Engineer: The target is a bacterial methylated-DNA--protein-cysteine methyltransferase, a DNA repair protein, and the binder is a nanobody.

Target sequence: MIETRLFLETLPTPTGLLRIVTDERETIRLLDWGAADDPADLRRRLPLGVGRLRLEARRAPSPARGAVDAYFNGDAAALDALAVETGGSVFQRQVWAALRTIPAGATVSYGEIARRIGAAGAARAVGLANNRNPIVLVIPCHRVIGADGALVGYGGGLERKLWLLRHEGALL

Starting nanobody: QVQLQESGGGLVQPGGSLRLSCAASGSISRFFLMGWYRQPPGKQREWVATIFRSGEIVYADSVKGRFAISRDNAKNTVYLQMNDLKPEDTAVYYCNAFSLDSDSWGQGTQVTVSS

Here is the predicted structure of the unmutated complex.
Amino acid sequence: MIETRLFLETLPTPTGLLRIVTDERETIRLLDWGAADDPADLRRRLPLGVGRLRLEARRAPSPARGAVDAYFNGDAAALDALAVETGGSVFQRQVWAALRTIPAGATVSYGEIARRIGAAGAARAVGLANNRNPIVLVIPCHRVIGADGALVGYGGGLERKLWLLRHEGALL
Amino acid sequence: QVQLQESGGGLVQPGGSLRLSCAASGSISRFFLMGWYRQPPGKQREWVATIFRSGEIVYADSVKGRFAISRDNAKNTVYLQMNDLKPEDTAVYYCNAFSLDSDSWGQGTQVTVSS
Repeated sequence: MIETRLFLETLPTPTGLLRIVTDERETIRLLDWGAADDPADLRRRLPLGVGRLRLEARRAPSPARGAVDAYFNGDAAALDALAVETGGSVFQRQVWAALRTIPAGATVSYGEIARRIGAAGAARAVGLANNRNPIVLVIPCHRVIGADGALVGYGGGLERKLWLLRHEGALL
Repeated sequence: QVQLQESGGGLVQPGGSLRLSCAASGSISRFFLMGWYRQPPGKQREWVATIFRSGEIVYADSVKGRFAISRDNAKNTVYLQMNDLKPEDTAVYYCNAFSLDSDSWGQGTQVTVSS
């Protein structure tokens, strides 16, 4: 039986409390907004592969927490090289990988993401995958917008999306 | 490639103080976090303290109130002021720094607290 050890920590941010789940290799398995005191929600959100999970409170701050701190303190590129493991379908992973190519300060349409992954015409499917992103910020789903520039559909709420885009210099 | 070198370890009596230094070969302002770990004899390495690039600081419960981490970006140095030392604090102390592309560790400095 294979057991995967995961470590939970939280970080207060201007956009709310972030939950950060990392593994023994410092790979990010979950990064989202949520209540620290809701373990059923946390287990539901974890992208499960095969095997068993053991979730523990993290004692030392992770490298990921350090990078997120730097991001919120003005280093928009701090998250670019962090290792992630998302799980999900082949299509979801293709979408999330394409999202990581969008630099801070830029936005890309859902349709353009669909074209980049070889699925032209699949903008709605891209939007669905975007909403199911398990690792916010590092996989920058907030940087995807409607073709007309509309800020539509963000799992963390449109107020957070607007804040993040302004923080990165992509708006106004 | 940034290299880290610890200094300031030694032998001290219980209740005494030591100041550890971690000198970096380059700018430390790029590191997202820097910190101290220690490895007691025959035990696994354990976390002691971390300073974030923002200046925020966190401590392990076992040292809180007795140890103080600080840094001097102009000197590219991180410090650990250790007060009210106890025999349990005996360990090799390591400096660690993390940035976008690197996870750097020093060689360690021995701290021995004995009567």

Where on the target does it sit?

Analyst: All structures and binding outcomes here are a model's predictions, and none is an experimental measurement. Numbering runs sequentially along each chain, without an antibody scheme. The site is a target helix carrying Pro63, Arg65, Gly66, Ala67, Asp69 and Ala70, flanked by the loop from Arg59 to Pro61 and by Asp75 and Ala78. All three of the nanobody's CDR loops reach it, as does framework residue Trp47.

Engineer: What does Phe32Asp do in the binder's CDR1?

Analyst: This mutant is far less likely to bind, by the model. Phe32 rests against the target's Gly66, Ala67, Ala70 and Ala78, while with aspartate no reliable placement emerges. That nonpolar patch probably offers a charge nothing in return for the water it must shed.

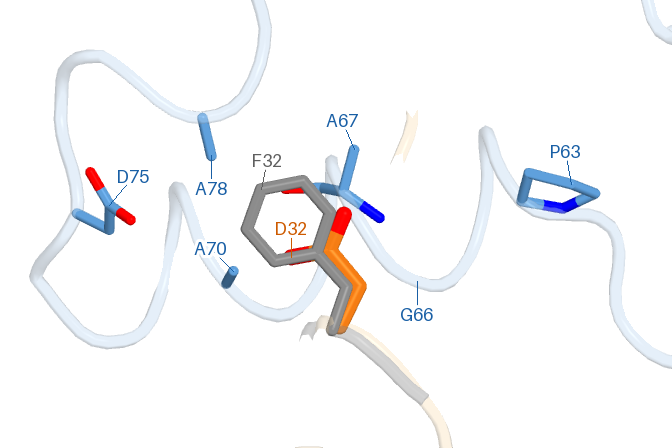
Phe32Asp overlaid on the earlier pose, with the old side chain gray, the new one orange, and target Pro63, Gly66, Ala67, Ala70, Asp75 and Ala78 blue. Dashes in these pictures mark polar contacts in a single prediction; only those that persist from model to model count as bonds in the text.

Engineer: And the uncharged version, Phe32Asn?

Analyst: It is predicted to be very harmful too. The nanobody adopts another pose, where Asn32 touches and hydrogen-bonds to the target's Glu159. Charge alone cannot explain both results, so the original patch seems to disfavor small polar groups. The starting design remains the running best.

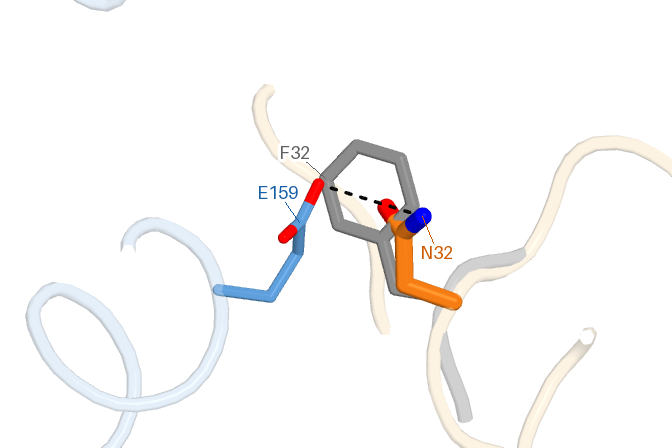
Phe32Asn beside target Glu159, with the earlier binder overlaid on the mutant's pose.

Engineer: What about Arg53Ser in CDR2?

Analyst: That change is computed to be unfavorable. Arg53 lies against the target's Asp75 and forms a salt bridge with it, whereas serine only grazes Asp69 and Ala70. The binder's Ser54 gains contact with target Asn73, apparently too little to replace the charge pair.

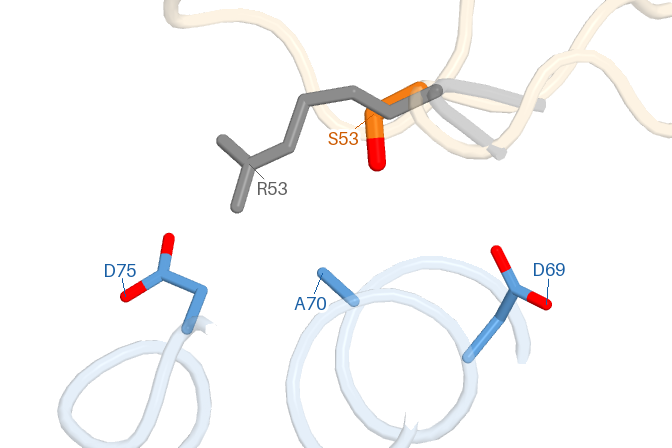
Arg53Ser with target Asp69, Ala70 and Asp75.

Engineer: How does Leu33Phe fare in CDR1?

Analyst: It is predicted to be beneficial and becomes the running best. Both side chains sit on the target's Gly66, where the lack of a side chain may let a flat ring lie closely over the helix. Elsewhere, binder Ser54 gains contact with target Asn73, while binder Arg53 and Leu100 lose their packing against Asp75 and Ala78, respectively. The ring's fit may therefore be only part of the reason.

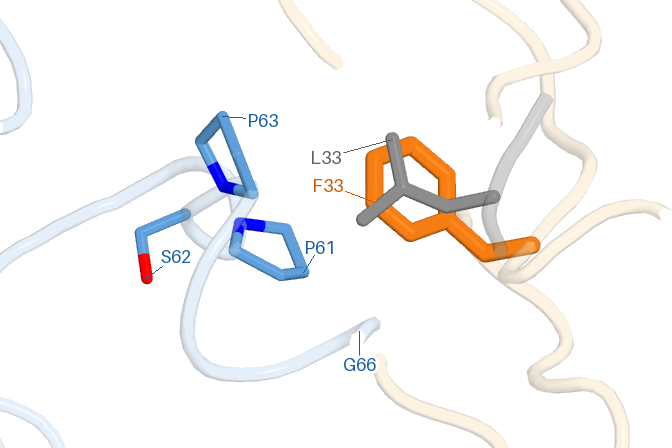
Leu33Phe with target Pro61, Ser62, Pro63 and Gly66.

Engineer: With Phe33 in place, what does Arg53Ser do?

Analyst: Here it is predicted to be strongly deleterious. Arg53 has a backbone hydrogen bond to the target's Asp69 and still makes the salt bridge to Asp75. Serine hydrogen-bonds to Asp69 but cannot supply the bridge, which is the likely cost.

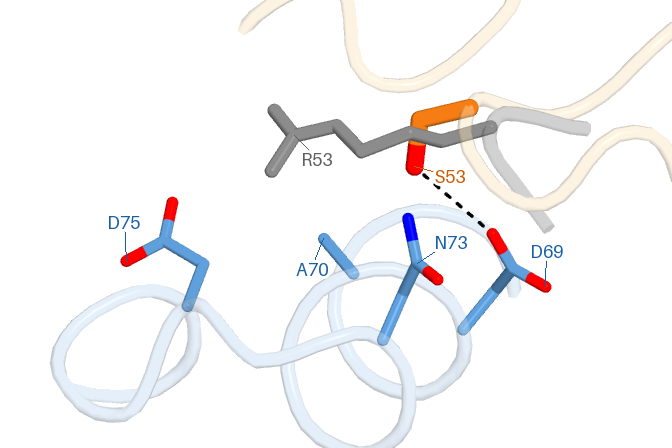
Arg53Ser with target Asp69, Ala70, Asn73 and Asp75.

Engineer: And next door, Phe52Leu?

Analyst: The mutant is less likely to bind, by the model. Phe52 spans the target's Pro61, Arg65, Gly66 and Asp69. Leucine keeps only Arg65 and Asp69, and binder Ser54 loses its contact with target Asn73. Although hydrophobic, leucine seems too small to cover both loop and helix, so Phe52 stays.

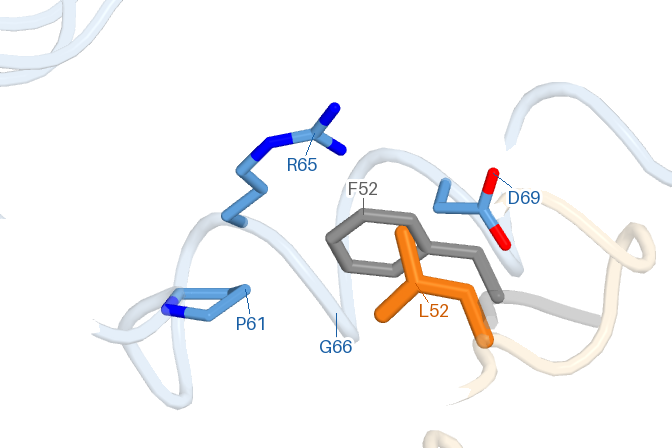
Phe52Leu with target Pro61, Arg65, Gly66 and Asp69.

Engineer: What about the same swap in CDR1, Phe32Leu?

Analyst: This one is computed to be favorable, so the running best now carries Leu32 and Phe33. Leucine keeps the target's Gly66 and Ala67 but gives up Ala70 and Ala78. Unlike aspartate and asparagine, it preserves the nonpolar character. It might fit more easily beside Phe33, though the contacts alone don't explain the gain.

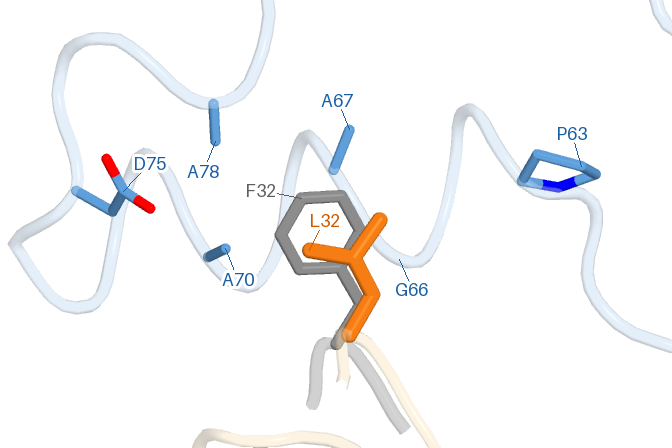
Phe32Leu with target Pro63, Gly66, Ala67, Ala70, Asp75 and Ala78.

Engineer: What happens with Arg30Ser, in the same loop?

Analyst: It is predicted to be harmful, and Arg30 is kept. Neither residue makes a lasting contact with the target, so the interface offers no direct explanation. An effect on loop shape or overall charge is possible.

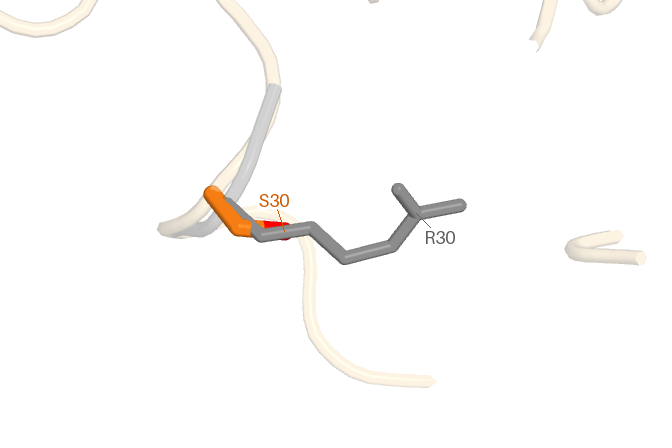
Arg30Ser, with no target residue near enough to draw.

Engineer: And Glu56Arg in CDR2?

Analyst: The change is computed to be highly unfavorable. In the running best, Glu56 forms a salt bridge with the target's Arg65. With arginine, the model cannot place the nanobody with confidence, plausibly because an attraction has become a repulsion between two positive charges.

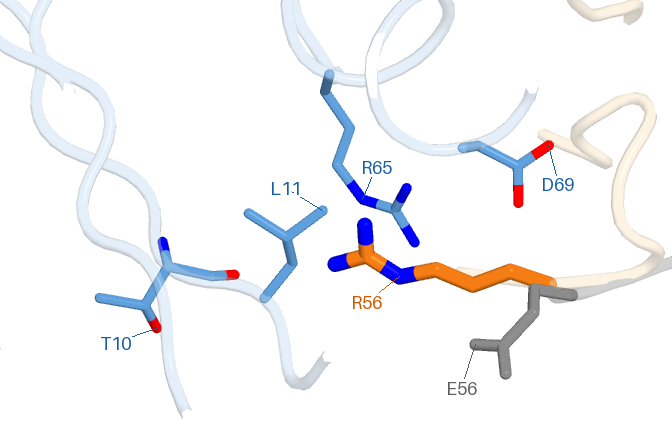
Glu56Arg overlaid on the earlier pose, with target Thr10, Leu11, Arg65 and Asp69.

Engineer: How about Ser54Asp?

Analyst: By the model, that mutant is much less likely to bind. Ser54 makes both backbone and side-chain hydrogen bonds with the target's Asp69 and nestles against Asn73. The mutant has no dependable pose. Aspartate removes a hydroxyl donor and would put a negative charge beside Asp69, which probably repels it.

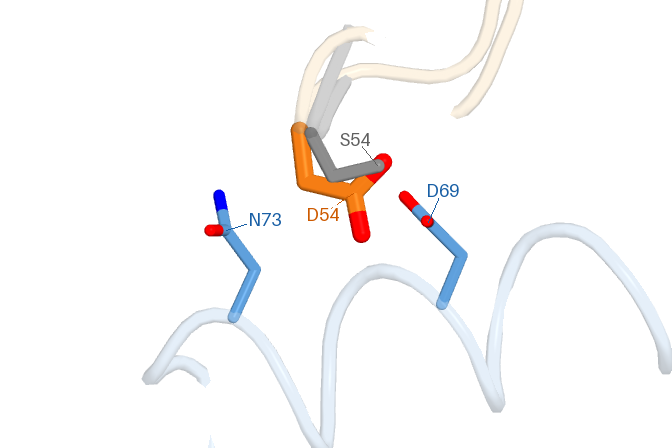
Ser54Asp overlaid on the earlier pose, with target Asp69 and Asn73.

Engineer: What does Arg53His do?

Analyst: It is predicted to be very harmful. The salt bridge to the target's Asp75 disappears, and histidine merely brushes Asp69. Being shorter and mostly uncharged at neutral pH, it appears a poor stand-in for arginine.

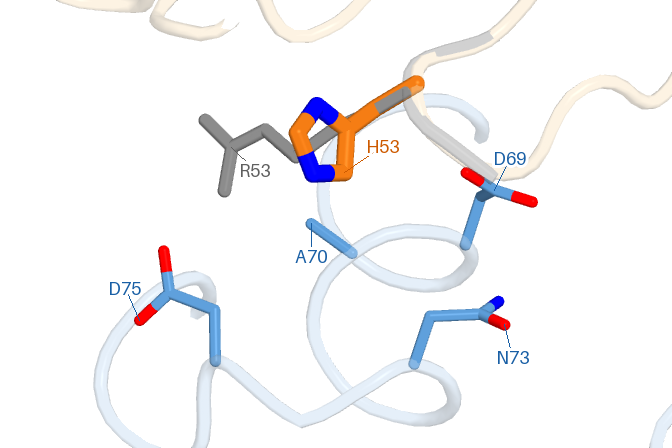
Arg53His with target Asp69, Ala70, Asn73 and Asp75.

Engineer: And Phe98Met, in CDR3?

Analyst: That change is predicted to be neutral. Methionine leans on the target's Pro63 just as phenylalanine does, and binder Phe33 picks up a contact with target Ser62. This suggests that a flexible nonpolar chain can do the ring's job here. With no clear gain, the running best keeps Phe98.

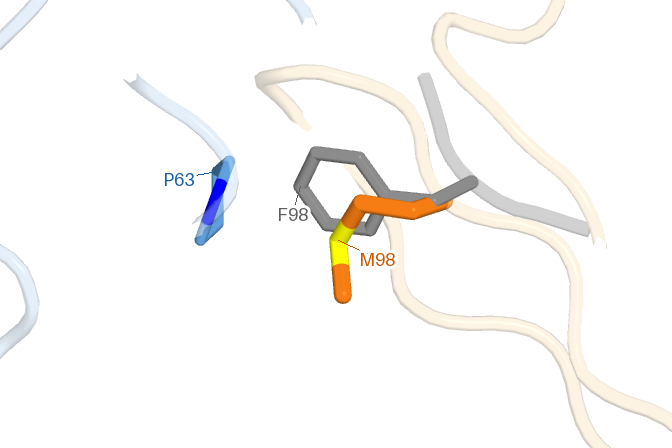
Phe98Met with target Pro63.

Engineer: Back in CDR2, what about Phe52Ser?

Analyst: It is computed to be strongly unfavorable. The ring's contacts with target Pro61, Arg65, Gly66 and Asp69 vanish, serine finds no consistent partner, and the nanobody sits differently. Together with the milder loss for leucine, this suggests that the position needs a broad nonpolar surface.

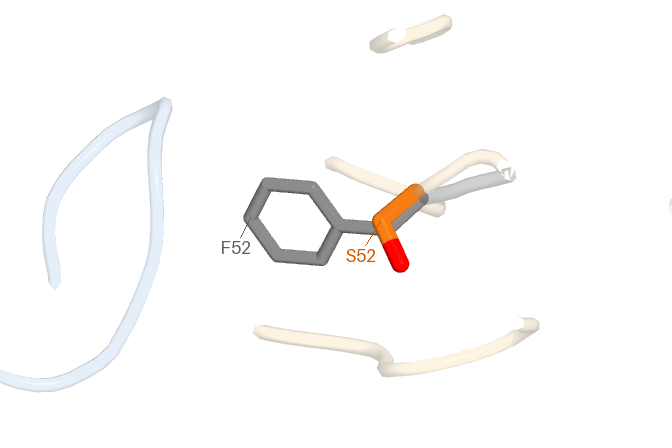
Phe52Ser, with the earlier binder overlaid on the mutant's pose and no target residue near enough to draw.

Engineer: How does Arg53Ser fare with both Leu32 and Phe33 present?

Analyst: The mutant is far less likely to bind, by the model. Serine again hydrogen-bonds to the target's Asp69, and the salt bridge to Asp75 is lost. The same change loses in three backgrounds, which supports the idea that the charge pair matters.

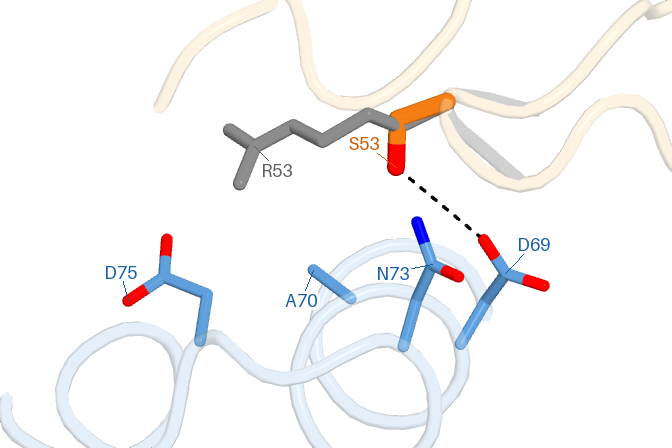
Arg53Ser near target Asp69, Ala70, Asn73 and Asp75.

Engineer: What about Ser54Asn?

Analyst: It is predicted to be severely deleterious. Serine's hydrogen bonds to target Asp69 and its contact with Asn73 give way to a complex the model cannot settle on. Asparagine is neutral and can donate hydrogen bonds, so repulsion cannot account for both changes at this position. The spot may simply be too tight for either larger residue.

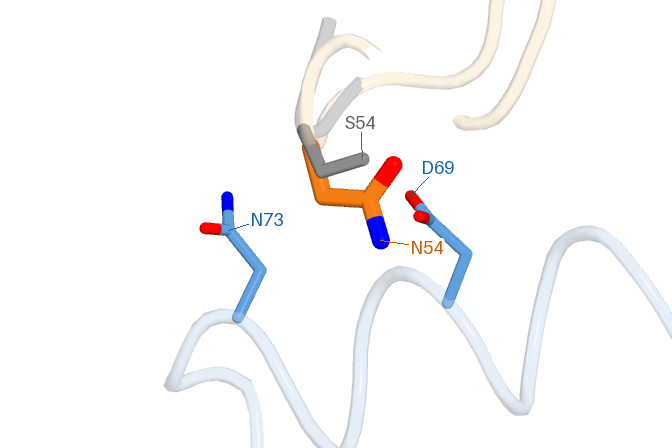
Ser54Asn overlaid on the earlier pose, with target Asp69 and Asn73.

Engineer: And Phe52Trp?

Analyst: That is computed to be very unfavorable. Phenylalanine fits against the target's Pro61, Arg65, Gly66 and Asp69, but tryptophan yields no trustworthy placement. Its double ring is probably too bulky, where leucine and serine seem to cover too little.

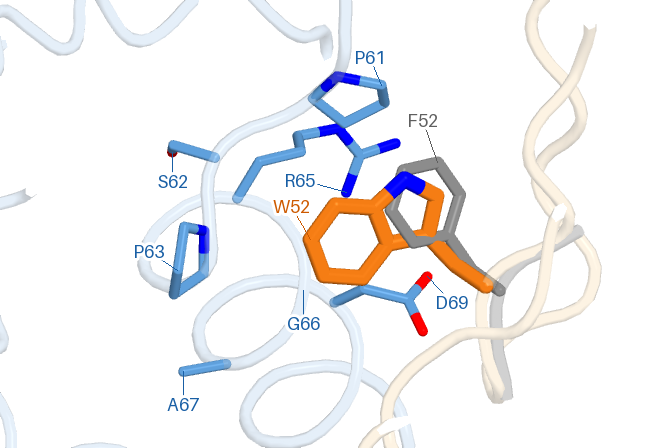
Phe52Trp overlaid on the earlier pose, with target Pro61, Ser62, Pro63, Arg65, Gly66, Ala67 and Asp69.

Engineer: Which design comes out best overall?

Analyst: The one carrying Phe32Leu and Leu33Phe. By the model, it is far more likely to bind than the starting nanobody, and its interface is predicted with confidence.

Final nanobody: QVQLQESGGGLVQPGGSLRLSCAASGSISRFLFMGWYRQPPGKQREWVATIFRSGEIVYADSVKGRFAISRDNAKNTVYLQMNDLKPEDTAVYYCNAFSLDSDSWGQGTQVTVSS

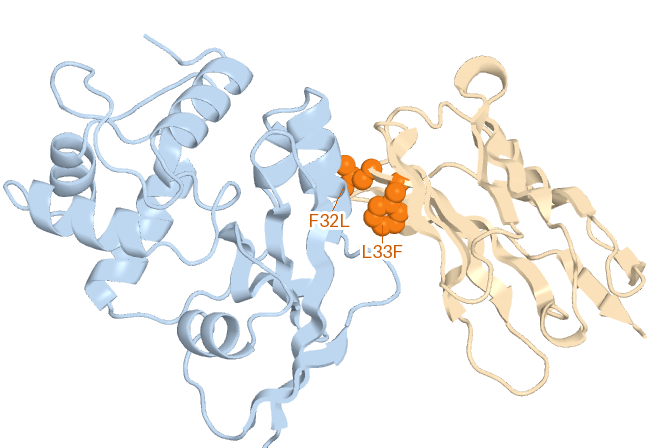
The whole final complex, with the target pale blue, the binder pale orange, and the side chains from Phe32Leu and Leu33Phe as orange spheres.

Engineer: So what does this target want from a binder?

Analyst: The predictions favor nonpolar cover over the target's Gly66 and Ala67, supplied by binder Leu32 and Phe33, with Phe52 reaching from target Pro61 to the helix. Binder position 98 accepts phenylalanine or methionine against target Pro63. The binder's Trp47, Thr50 and Val58 also meet target Pro61, and its Leu100 meets target Leu82, but no mutant tests those positions.

Around that core, the predictions favor matched polar partners in CDR2: Arg53 for the target's Asp75, a small hydroxyl-bearing Ser54 for its Asp69, and an acidic Glu56 for its Arg65. They also favor keeping binder Arg30, despite its lack of a stable contact. They argue against small polar residues at binder position 32, smaller or bulkier side chains at 52, losing the positive charge at 53, enlarging 54, and reversing the charge at 56.